Interviewer: The target is the divalent-cation tolerance protein CutA from Alphaproteobacteria, and the binder is a nanobody. Each chain is numbered sequentially as shown.
Target: MSYFLVYVTTSSEYEATNIAEVVVKGRQAACANILGKSTSIYNWEGELKTETETVLLLKTTTEKLDPLIKRLKQIHSYECPCIIALGIQQGNADFLNWIAKEVS
Starting nanobody: QVQLQESGGGLVQAGGSLRLSCAGSGRISSASAMAWFRQAPGKEREFVSSITTRYGFTVYRDSVKGRFTIARDNAANAVYLQMNSLKPEDTAVYYCAARRGGRPHYYWGQGTQVTVSS

A model of the two together, with the target as the first chain:
């Protein structure tokens, strides 16, 4: 069983909260952490932009990763949202088992 | 490029209702999300509500949840904000906004004034 931390940026804390509720209730993720405001710097139409985003962290399993990403794309306000999965190499076994039970 | 025009603002007594409309000069179905923001004098522009184009997922700021409803009408090329149980603190210029691409950037309308009297 492999586990994933999924990094998502959203346009606001309101969006992050609503997304988190949907994917946790739908059992695509076991839990969510919302880290508040972050500063995003990027080029857009030839100009350097600075904007505020909200970071959303989700925890899930290999089996639920594809369903989670699919659901996130359906409800995210961006056309091409940042949704990236980081493999968890090790951790507290009791917590990892809890993740698997919550998304099963 | 989408150009946006708001309408439906005005003066209303507390407890009353207004419906704001936002019409696009281009097809609003090409935006990934539509949103409403508001700005009171001397304050920063703040998020009110958004709706995604593809699946209609809605988001509300906490202070308007249960009172405001955002909806799209693709046939009319429009997005609406139904505002019920209005309070004096809802007084602001309301802006329609469209999001395109994968970044948080918005394209803005001109704004419509909403004034809620006690």
């Amino acid at each position: 069983m492999s586990y994933f931390l999924v990094y998502v940026t959203t346009s606001s804390e309101y969006e992050a909260t609503n997304i988190a509720e949907v994917v946790v209730k739908g059992r695509q993720a076991a839990c969510a952490n919302i880290l508040g405001k972050s500063t995003s710097i990027y080029n857009w139409e030839g100009e350097l932009k600075t904007e505020t985003e909200t970071v959303l962290l989700l925890k899930t399993t290999t089996e639920k990763l594809d369903p989670l990403i699919k659901r996130l794309k359906q409800i995210h306000s961006y056309e091409c949202p940042c949704i990236i999965a980081l493999g968890i190499q090790q951790g507290n076994a009791d917590f990892l088992n809890w993740i698997a039970k919550e998304v099963s | 490029q989408v150009q946006l025009q708001e309408s439906g603002g005005g003066l209303v007594q507390a407890g009353g209702s207004l419906r704001l409309s936002c019409a696009g000069s281009g097809r609003i179905s090409s935006a990934s999300a539509m949103a409403w923001f508001r700005q009171a004098p001397g304050k920063e522009r703040e998020f009110v509500s958004s709706i995604t184009t593809r699946y209609g997922f809605t988001v509300y700021r906490d202070s308007v949840k249960g009172r405001f409803t955002i909806a799209r009408d693709n046939a009319a090329n429009a997005v609406y904000l139904q505002m019920n149980s209005l309070k004096p603190e809802d007084t602001a210029v309301y802006y329609c906004a469209a999001r395109r691409g994968g970044r948080p950037h918005y394209y803005w309308g001109q704004g419509t004034q909403v004034t809620v009297s006690s």

Designer: Everything here, structures and binding outcomes alike, comes from a structure prediction model; none of it is measured.

Interviewer: The first design combines Tyr55 to Asp, Pro104 to Leu and His105 to Asn. In the starting nanobody, Tyr55 lies against the target's Gln74, Pro104 against its Tyr42, Glu51, Glu53 and Tyr78, and His105 against its Trp44. Does this trio reduce the binder's affinity for the target?

Designer: No, it is predicted to raise it, and the design becomes the incumbent. Asp55 forms a salt bridge with the target's Arg71 while still touching Gln74. Leu104 exchanges Tyr42 for Ser11, and Asn105 makes only light contact around Trp44. The new charge pairing may help, but the mutations arrive together, so none can claim the gain.

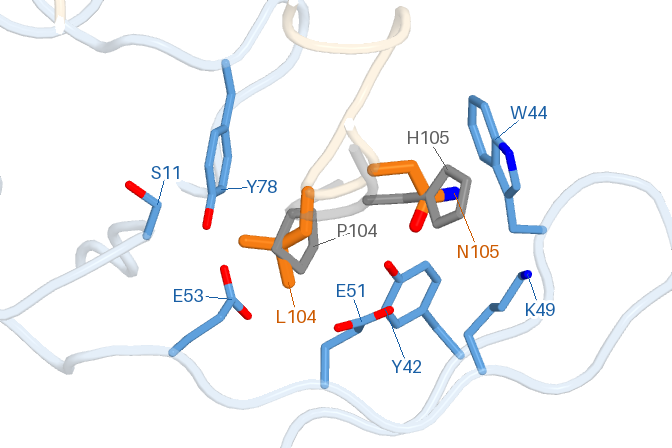
Pro104 to Leu and His105 to Asn near the target's Tyr42, Trp44, Glu51 and Tyr78, with old side chains in gray, new ones in orange and target residues in blue. Here and below, any dashes link polar atoms that lie close in one sampled model; only those that persist from model to model count as bonds in the text.

Interviewer: Next, Phe57 to Ile, alone. In the incumbent, this CDR2 phenylalanine packs against the target's Asn18, Ile19, Val22 and Ile75. Tell me if the mutation compromises binding.

Designer: Yes, binding is predicted to be badly compromised, and the incumbent stays. The model no longer settles on a reliable placement, so there are no new contacts to read. Isoleucine is also greasy, so hydrophobicity alone doesn't seem to be enough; the lost aromatic ring is a likely factor.

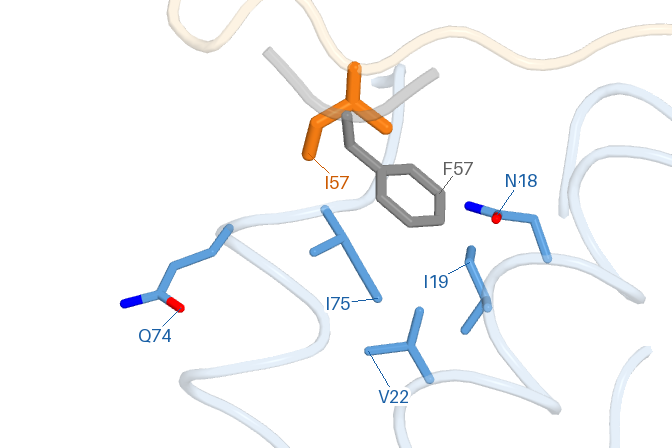
Phe57 to Ile beside the target's Asn18, Ile19, Val22, Gln74 and Ile75.

Interviewer: Then Val59 to Tyr, also in CDR2. The valine rests on the target's Tyr14, Glu15 and Asn18. Which direction does binding move?

Designer: Sharply downward, by the prediction, so the incumbent is unchanged. Again the binder has no dependable position on the target. Tyrosine is much larger than valine, and it may simply be too big for this spot.

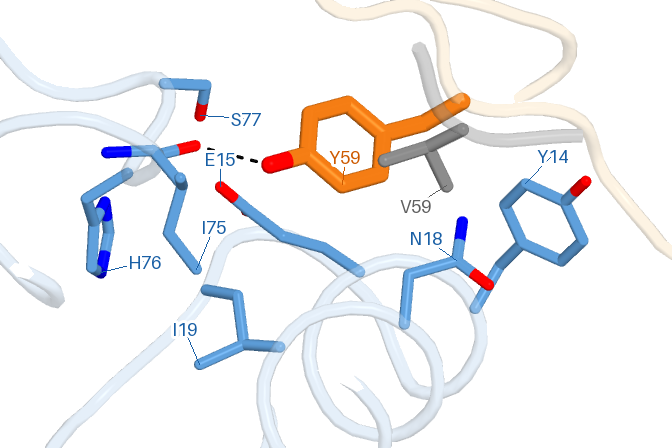
Val59 to Tyr near the target's Tyr14, Glu15, Asn18 and Ile75.

Interviewer: Now Phe57 to Tyr, Gly101 to Asn and Arg103 to Ile together. Phe57 packs as before, Gly101 lightly meets the target's Trp44 and Glu79, and Arg103 forms a salt bridge with its Glu53. Might this variant be expected to bind the target more poorly?

Designer: Yes, much poorer binding is expected, and the incumbent stands. The predicted complex is too uncertain to show what replaces those contacts. Isoleucine cannot keep the salt bridge, which may contribute, but nothing here separates it from the other mutations.

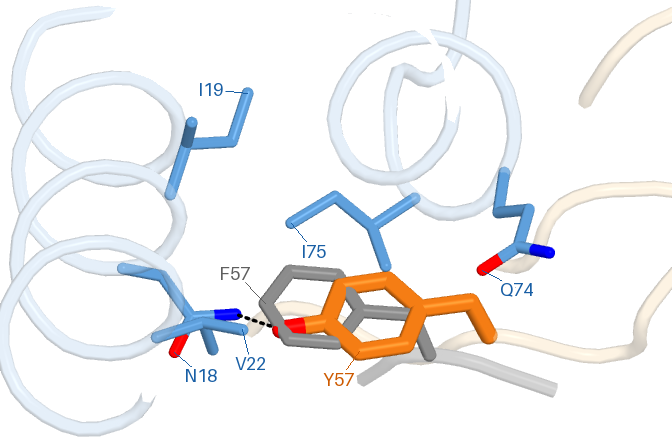
Phe57 to Tyr beside the target's Asn18, Ile19, Val22, Gln74 and Ile75.

Interviewer: What happens to binding of the target when the incumbent takes on Thr58 to Asp and Leu104 to Phe? Thr58 only grazes the target's Asn18, while Leu104 packs on its Ser11, Glu51, Glu53 and Tyr78.

Designer: Binding probably deteriorates, though not as drastically as in the previous design; the incumbent remains. Asp58 still only grazes Asn18. Phe104 leaves Ser11 and Tyr78 and turns to Tyr42. Arg103 gains a hydrogen bond to the target's Thr9, but Gly102 loses its backbone pairing with Cys80. That loss may matter, though the contacts don't say which mutation is to blame.

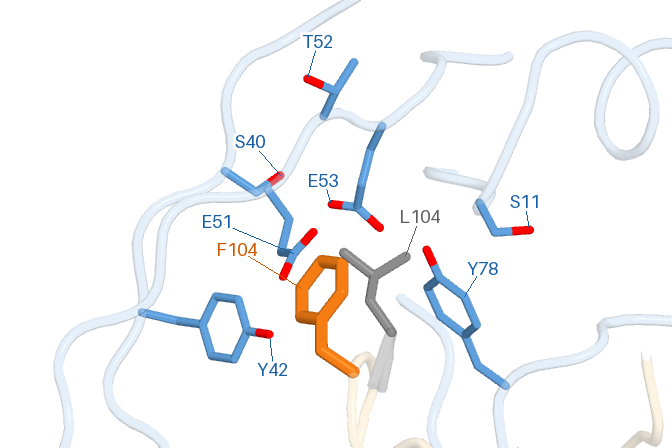
Leu104 to Phe among the target's Ser11, Tyr42, Glu51, Glu53 and Tyr78.

Interviewer: The next design pairs Val59 to Thr with Arg103 to Gln. The valine sits on the target's Tyr14, Glu15 and Asn18, and the arginine holds Glu53 by a salt bridge. Does the pair reduce affinity?

Designer: Yes, the predicted affinity falls steeply, and the incumbent is kept. No trustworthy arrangement emerges. Threonine is close to valine in size but more polar, and glutamine has no charge to offer Glu53. Either change could hurt; the pair can't tell us which does.

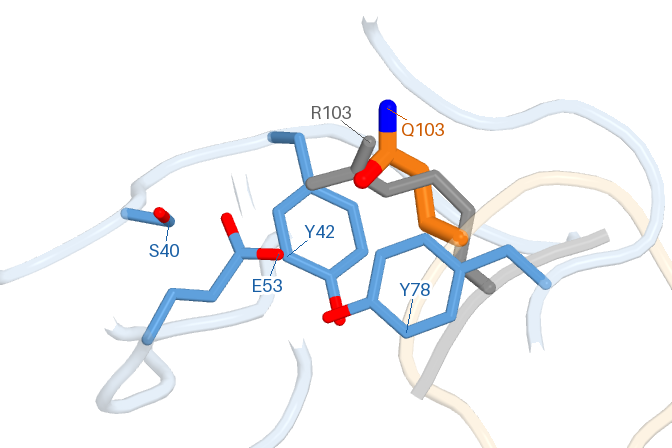
Arg103 to Gln near the target's Ser40, Tyr42, Glu53 and Tyr78.

Interviewer: Back to Phe57, this time to Leu and with nothing else changed. The phenylalanine's neighbours are still the target's Asn18, Ile19, Val22 and Ile75. Is binding compromised?

Designer: It is, severely, according to the model, so the incumbent holds. The complex can't be placed with any confidence. Like isoleucine, leucine is hydrophobic but lacks a ring, which fits the idea that this patch prefers an aromatic side chain.

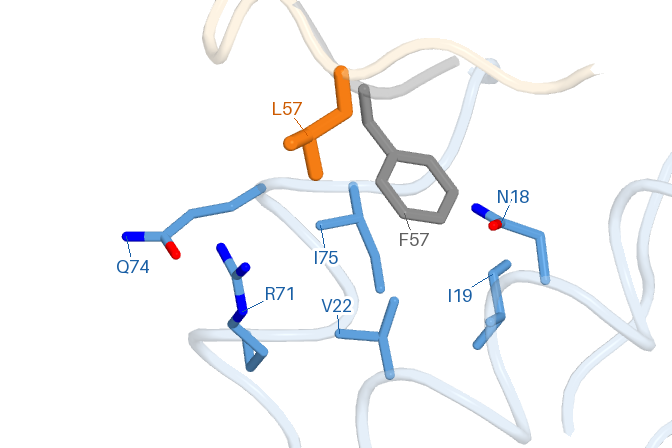
Phe57 to Leu beside the target's Asn18, Ile19, Val22, Arg71 and Ile75.

Interviewer: Now Ser32 to Pro, Phe57 to Ser and Arg103 to Asn. Ser32, in CDR1, hydrogen-bonds to the backbone of the target's Ser77 and packs on Glu79. Phe57 covers the hydrophobic patch, and Arg103 bridges to Glu53. Which way does binding go?

Designer: Far down, in the prediction, and the incumbent survives. No clear binding mode is left to examine. Proline lacks the serine's hydroxyl, Ser57 is small and polar, and Asn103 is uncharged, so each original interaction loses its chemistry. Their separate shares remain unknown.

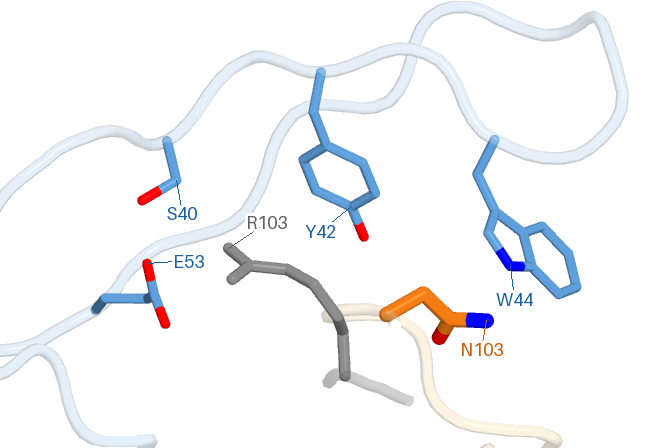
Arg103 to Asn near the target's Tyr42, Trp44 and Glu53.

Interviewer: Phe57 to Leu returns, now with Gly101 to Leu and Asn105 to Ala. Gly101 has light contact with the target's Trp44 and Glu79, and Asn105 with its Tyr42, Trp44 and Lys49. Might this one be expected to bind more poorly?

Designer: Yes, far more poorly, so the incumbent is retained. The model offers no firm pose. Leu57 alone already gives a large predicted loss, so that mutation may explain much of this one; the effects of Leu101 and Ala105 stay hidden.

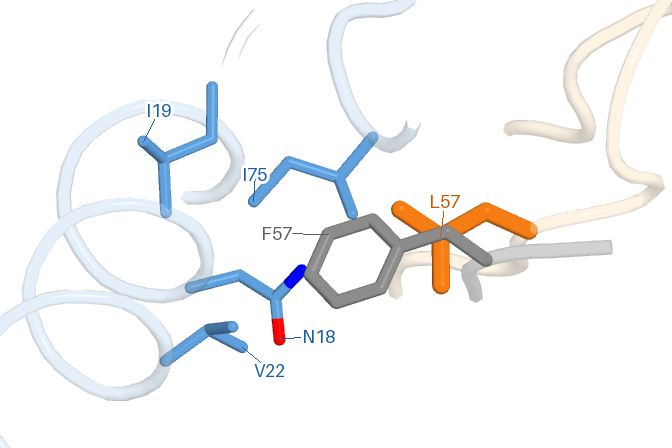
Phe57 to Leu beside the target's Asn18, Ile19, Val22 and Ile75.

Interviewer: What happens to binding when the incumbent carries Leu104 to Asp by itself? The leucine packs on the target's Ser11, Glu51, Glu53 and Tyr78.

Designer: Binding probably stays level, and without a gain the incumbent is not replaced. Asp104 keeps Tyr78 but sits near Glu51, a like charge. Gly102 drops a backbone hydrogen bond to Glu79, while Arg103 and Asn105 now pack on Trp44. Those new contacts may offset the unfavourable charge.

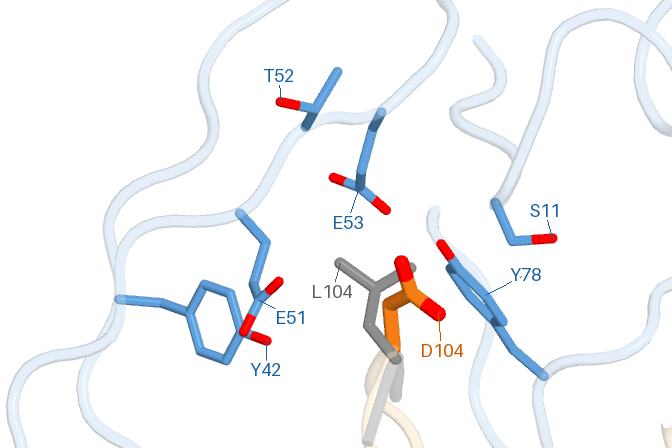
Leu104 to Asp among the target's Ser11, Tyr42, Glu51, Glu53 and Tyr78.

Interviewer: Next come Thr52 to Gly, Phe57 to Val and Asn105 to Tyr. The binder's Thr52 packs on the target's Ser77, Phe57 on its usual patch, and Asn105 lightly meets Tyr42, Trp44 and Lys49. Does this reduce affinity?

Designer: Yes, by a wide margin in the prediction, and the incumbent continues. The interface can't be resolved. Valine is smaller than phenylalanine and has no ring, a plausible weakness at position 57, but the other mutations prevent a firm assignment.

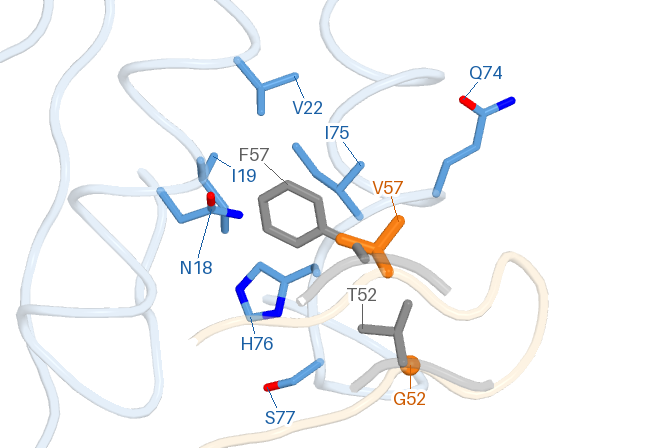
Thr52 to Gly and Phe57 to Val near the target's Asn18, Val22, Ile75 and Ser77.

Interviewer: Then Arg54 to Leu, Arg100 to Tyr and Gly102 to Ser. Arg54 hydrogen-bonds to the backbone of the target's Lys73, Arg100 has no lasting contact, and Gly102 makes backbone hydrogen bonds with Glu79 and Cys80. Tell me if binding is compromised.

Designer: It is, by the prediction, though less severely than in the designs that lose their pose. The incumbent stays. Leu54 packs on Gln74, Tyr100 brushes Glu79, and Ser102 packs on Trp44. Gly102's backbone bonds disappear, and so does Arg103's salt bridge with Glu53. Fewer polar anchors may explain the decline, without singling out a mutation.

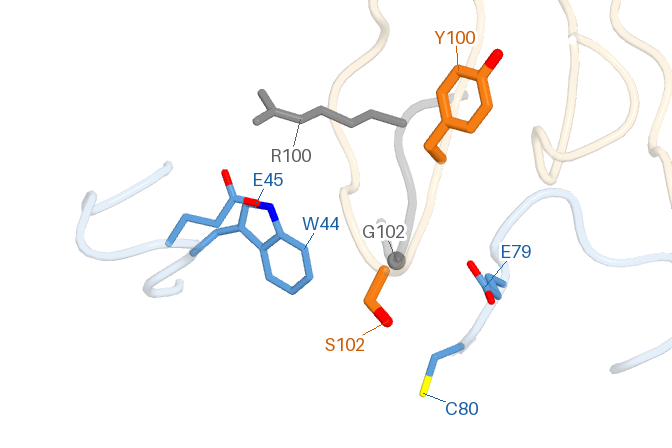
Arg100 to Tyr and Gly102 to Ser near the target's Trp44, Glu45, Glu79 and Cys80.

Interviewer: Arg99 to Leu is a lone mutation in CDR3. The arginine hydrogen-bonds to the target's Ser11 and Ser77 and packs on Tyr78. Which direction does binding move?

Designer: Upward, the model predicts, and this design is the new incumbent. Leu99 packs on Ser77 and Tyr78 without the hydrogen bonds. Nearby, Leu104 leaves Glu51 and Glu53 and gains a backbone hydrogen bond to Tyr42. A hydrophobic side chain probably suits the face of Tyr78 better than a charged one.

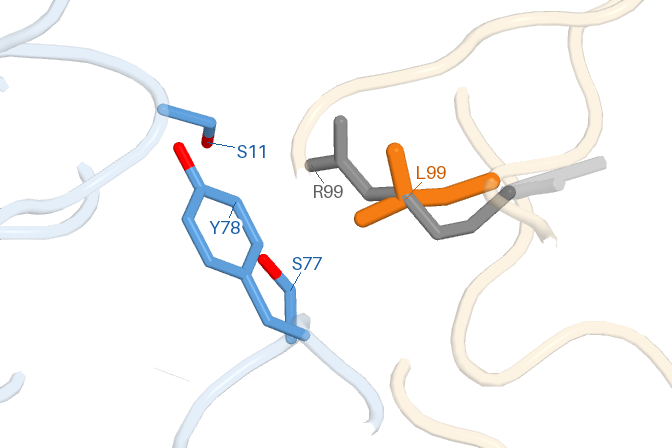
Arg99 to Leu against the target's Ser11, Ser77 and Tyr78.

Interviewer: On that incumbent, Ser32 to Gly alone. The serine hydrogen-bonds to the backbone of the target's Ser77 and packs on Tyr78 and Glu79. Might the variant be expected to bind more poorly?

Designer: Yes, much more poorly, so the incumbent is unchanged. Gly32 merely skims Ser77 and Glu79, and Gly102 loses its backbone pairings with Glu79 and Cys80. Glycine has no side chain to make the serine's hydrogen bond, which is the likeliest reason.

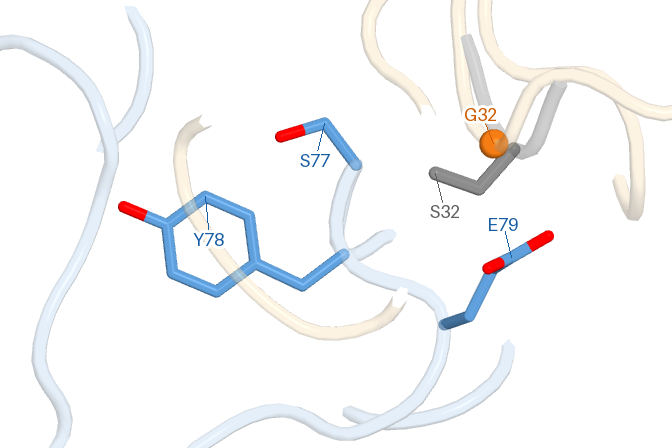
Ser32 to Gly near the target's Ser77, Tyr78 and Glu79.

Interviewer: What happens when Ser32 to Gly is joined by Phe57 to Leu? Ser32 has the contacts just described, and Phe57 packs on the target's Asn18, Val22 and Ile75.

Designer: Binding probably deteriorates greatly, and the incumbent stays in place. This time the predicted pose itself is unreliable. Each mutation has already shown a large predicted loss alone, so the result is consistent with removing both a polar anchor and an aromatic one.

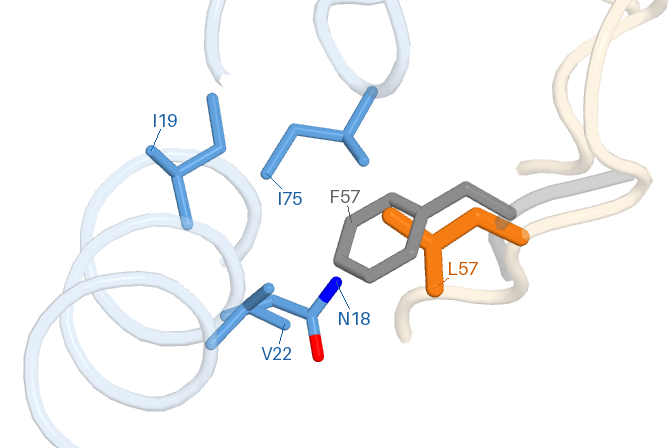
Phe57 to Leu beside the target's Asn18, Ile19, Val22 and Ile75.

Interviewer: Ser32 to Gly again, now with Leu104 to Pro. Leu104 packs on the target's Ser11 and Tyr78 and makes a backbone hydrogen bond to Tyr42. Does the combination reduce affinity?

Designer: Yes, the predicted affinity drops, but less than with Gly32 alone; the incumbent remains. Gly32 still has only faint contacts. Pro104 packs on Tyr42, Glu51 and Glu53, Asn105 hydrogen-bonds to Tyr42, and Gly101 takes over backbone bonding to Glu79 from Gly102. Those gains may soften the loss of the serine.

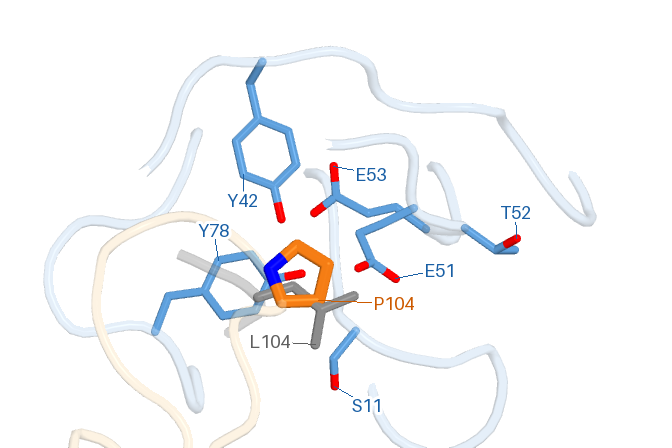
Leu104 to Pro among the target's Ser11, Tyr42, Glu51, Glu53 and Tyr78.

Interviewer: Now Leu104 to Pro with Arg103 to His, keeping Ser32. Arg103 packs on the target's Tyr42 and bridges to Glu53; Leu104 has the contacts we just covered. Tell me if this compromises binding.

Designer: It doesn't; it is predicted to strengthen it, and the design becomes the incumbent. His103 keeps Tyr42 but gives up the salt bridge. Pro104 packs on Glu51 and Glu53, Arg100 reaches Trp44, Ser32 adds a hydrogen bond to the backbone of Glu79, and Gly101 pairs with Glu79 in place of Gly102. The added contacts may outweigh the lost bridge, but the two mutations' shares are unresolved.

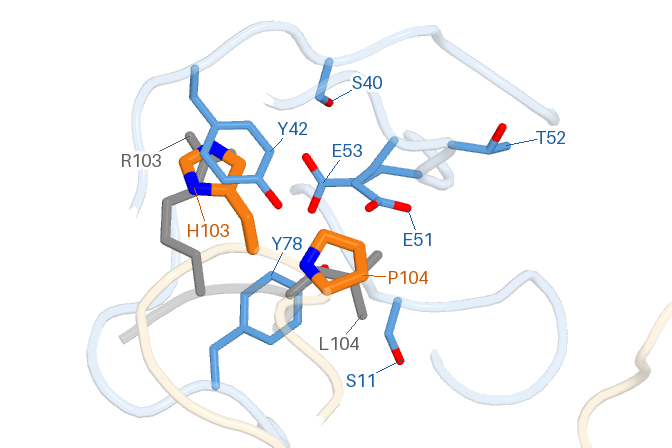
Arg103 to His and Leu104 to Pro near the target's Tyr42, Glu51, Glu53 and Tyr78.

Interviewer: From there, Ser32 to Gly, Gly102 to Ser and His103 to Pro. Ser32 hydrogen-bonds to the backbone of the target's Ser77 and Glu79, Gly102 lightly touches Glu53, Tyr78 and Cys80, and His103 packs on Tyr42. Which way does binding go?

Designer: Steeply down, in the prediction, leaving the incumbent in place. Gly32 keeps only slight contact. Ser102 hydrogen-bonds to the backbone of Cys80, Pro103 packs on Tyr42 and Glu53, and Asp55 regains its bridge to Arg71, yet Leu99 comes away from Ser77 and Tyr78. Losing the serine's hydrogen bonds probably costs more than those contacts return.

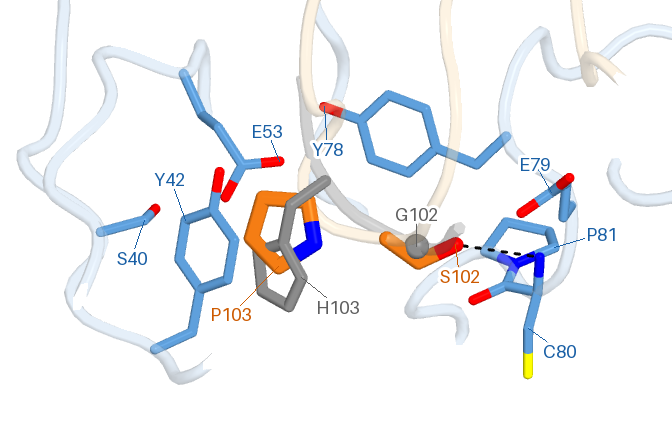
Gly102 to Ser and His103 to Pro near the target's Tyr42, Glu53, Tyr78 and Cys80.

Interviewer: And Arg54 to Lys, Val59 to Ile and His103 to Ala? Arg54 hydrogen-bonds to the backbone of the target's Lys73, Val59 packs on Tyr14, Glu15 and Asn18, and His103 packs on Tyr42. Might poorer binding be expected?

Designer: Yes, plainly poorer, so the incumbent is kept. Ile59 and Ala103 touch the same target residues as before, but Lys54 finds no steady partner and the binder's Asp62 loses its packing on Tyr14. The missing Arg54 hydrogen bond may contribute, though the mutations aren't separated.

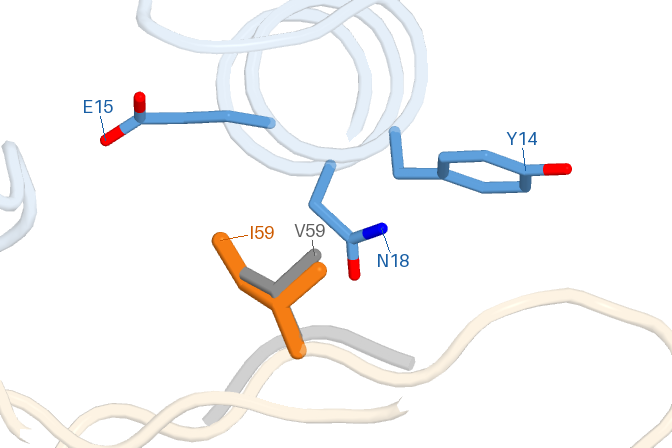
Val59 to Ile against the target's Tyr14, Glu15 and Asn18.

Interviewer: Which design is best overall, then?

Designer: The one with His103 and Pro104, predicted to bind far better than the start. Relative to the start it carries Asp55, Leu99, His103 and Asn105; position 104 has returned to its original proline.
Best design: QVQLQESGGGLVQAGGSLRLSCAGSGRISSASAMAWFRQAPGKEREFVSSITTRDGFTVYRDSVKGRFTIARDNAANAVYLQMNSLKPEDTAVYYCAALRGGHPNYYWGQGTQVTVSS

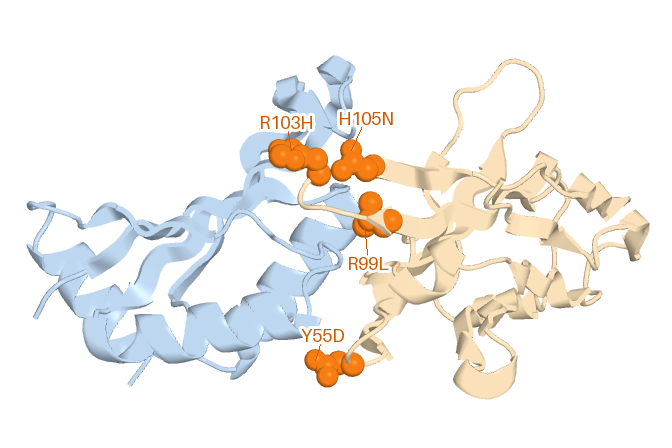
The whole final complex, with the target in pale blue, the binder in pale orange and the side chains that differ from the start as orange spheres.

Interviewer: What does this target want from a binder?

Designer: The predictions favor an aromatic anchor first: Phe57 against the target's Asn18, Val22 and Ile75. Leucine or isoleucine alone brings a large predicted loss, and tyrosine, serine and valine fail in company. Beside it, keep Val59 compact. Tyrosine looks too large, while threonine and isoleucine appear only in losing combinations.

Keep a small side chain that can hydrogen-bond at position 32, where serine holds the backbone of Ser77 and Glu79; glycine alone costs a great deal. At 99, favor hydrophobic leucine over arginine against Tyr78. Retaining Arg54, with its hydrogen bond to the backbone of Lys73, also looks prudent, though its replacements were never tested alone.

In CDR3, glycines at 101 and 102 accompany backbone pairing with Glu79 and Cys80, and designs that replace either one fare worse, always alongside other mutations. Position 104 is more forgiving: leucine to aspartate is neutral, and proline does well beside His103. That pairing also suggests the salt bridge to Glu53 is dispensable in the right setting. Asp55 and Asn105 belong to the first improvement, but their individual value is unproven.

Above all, avoid trimming Phe57 or stripping the side chain from Ser32: in these predictions, new contacts elsewhere never fully make up for either.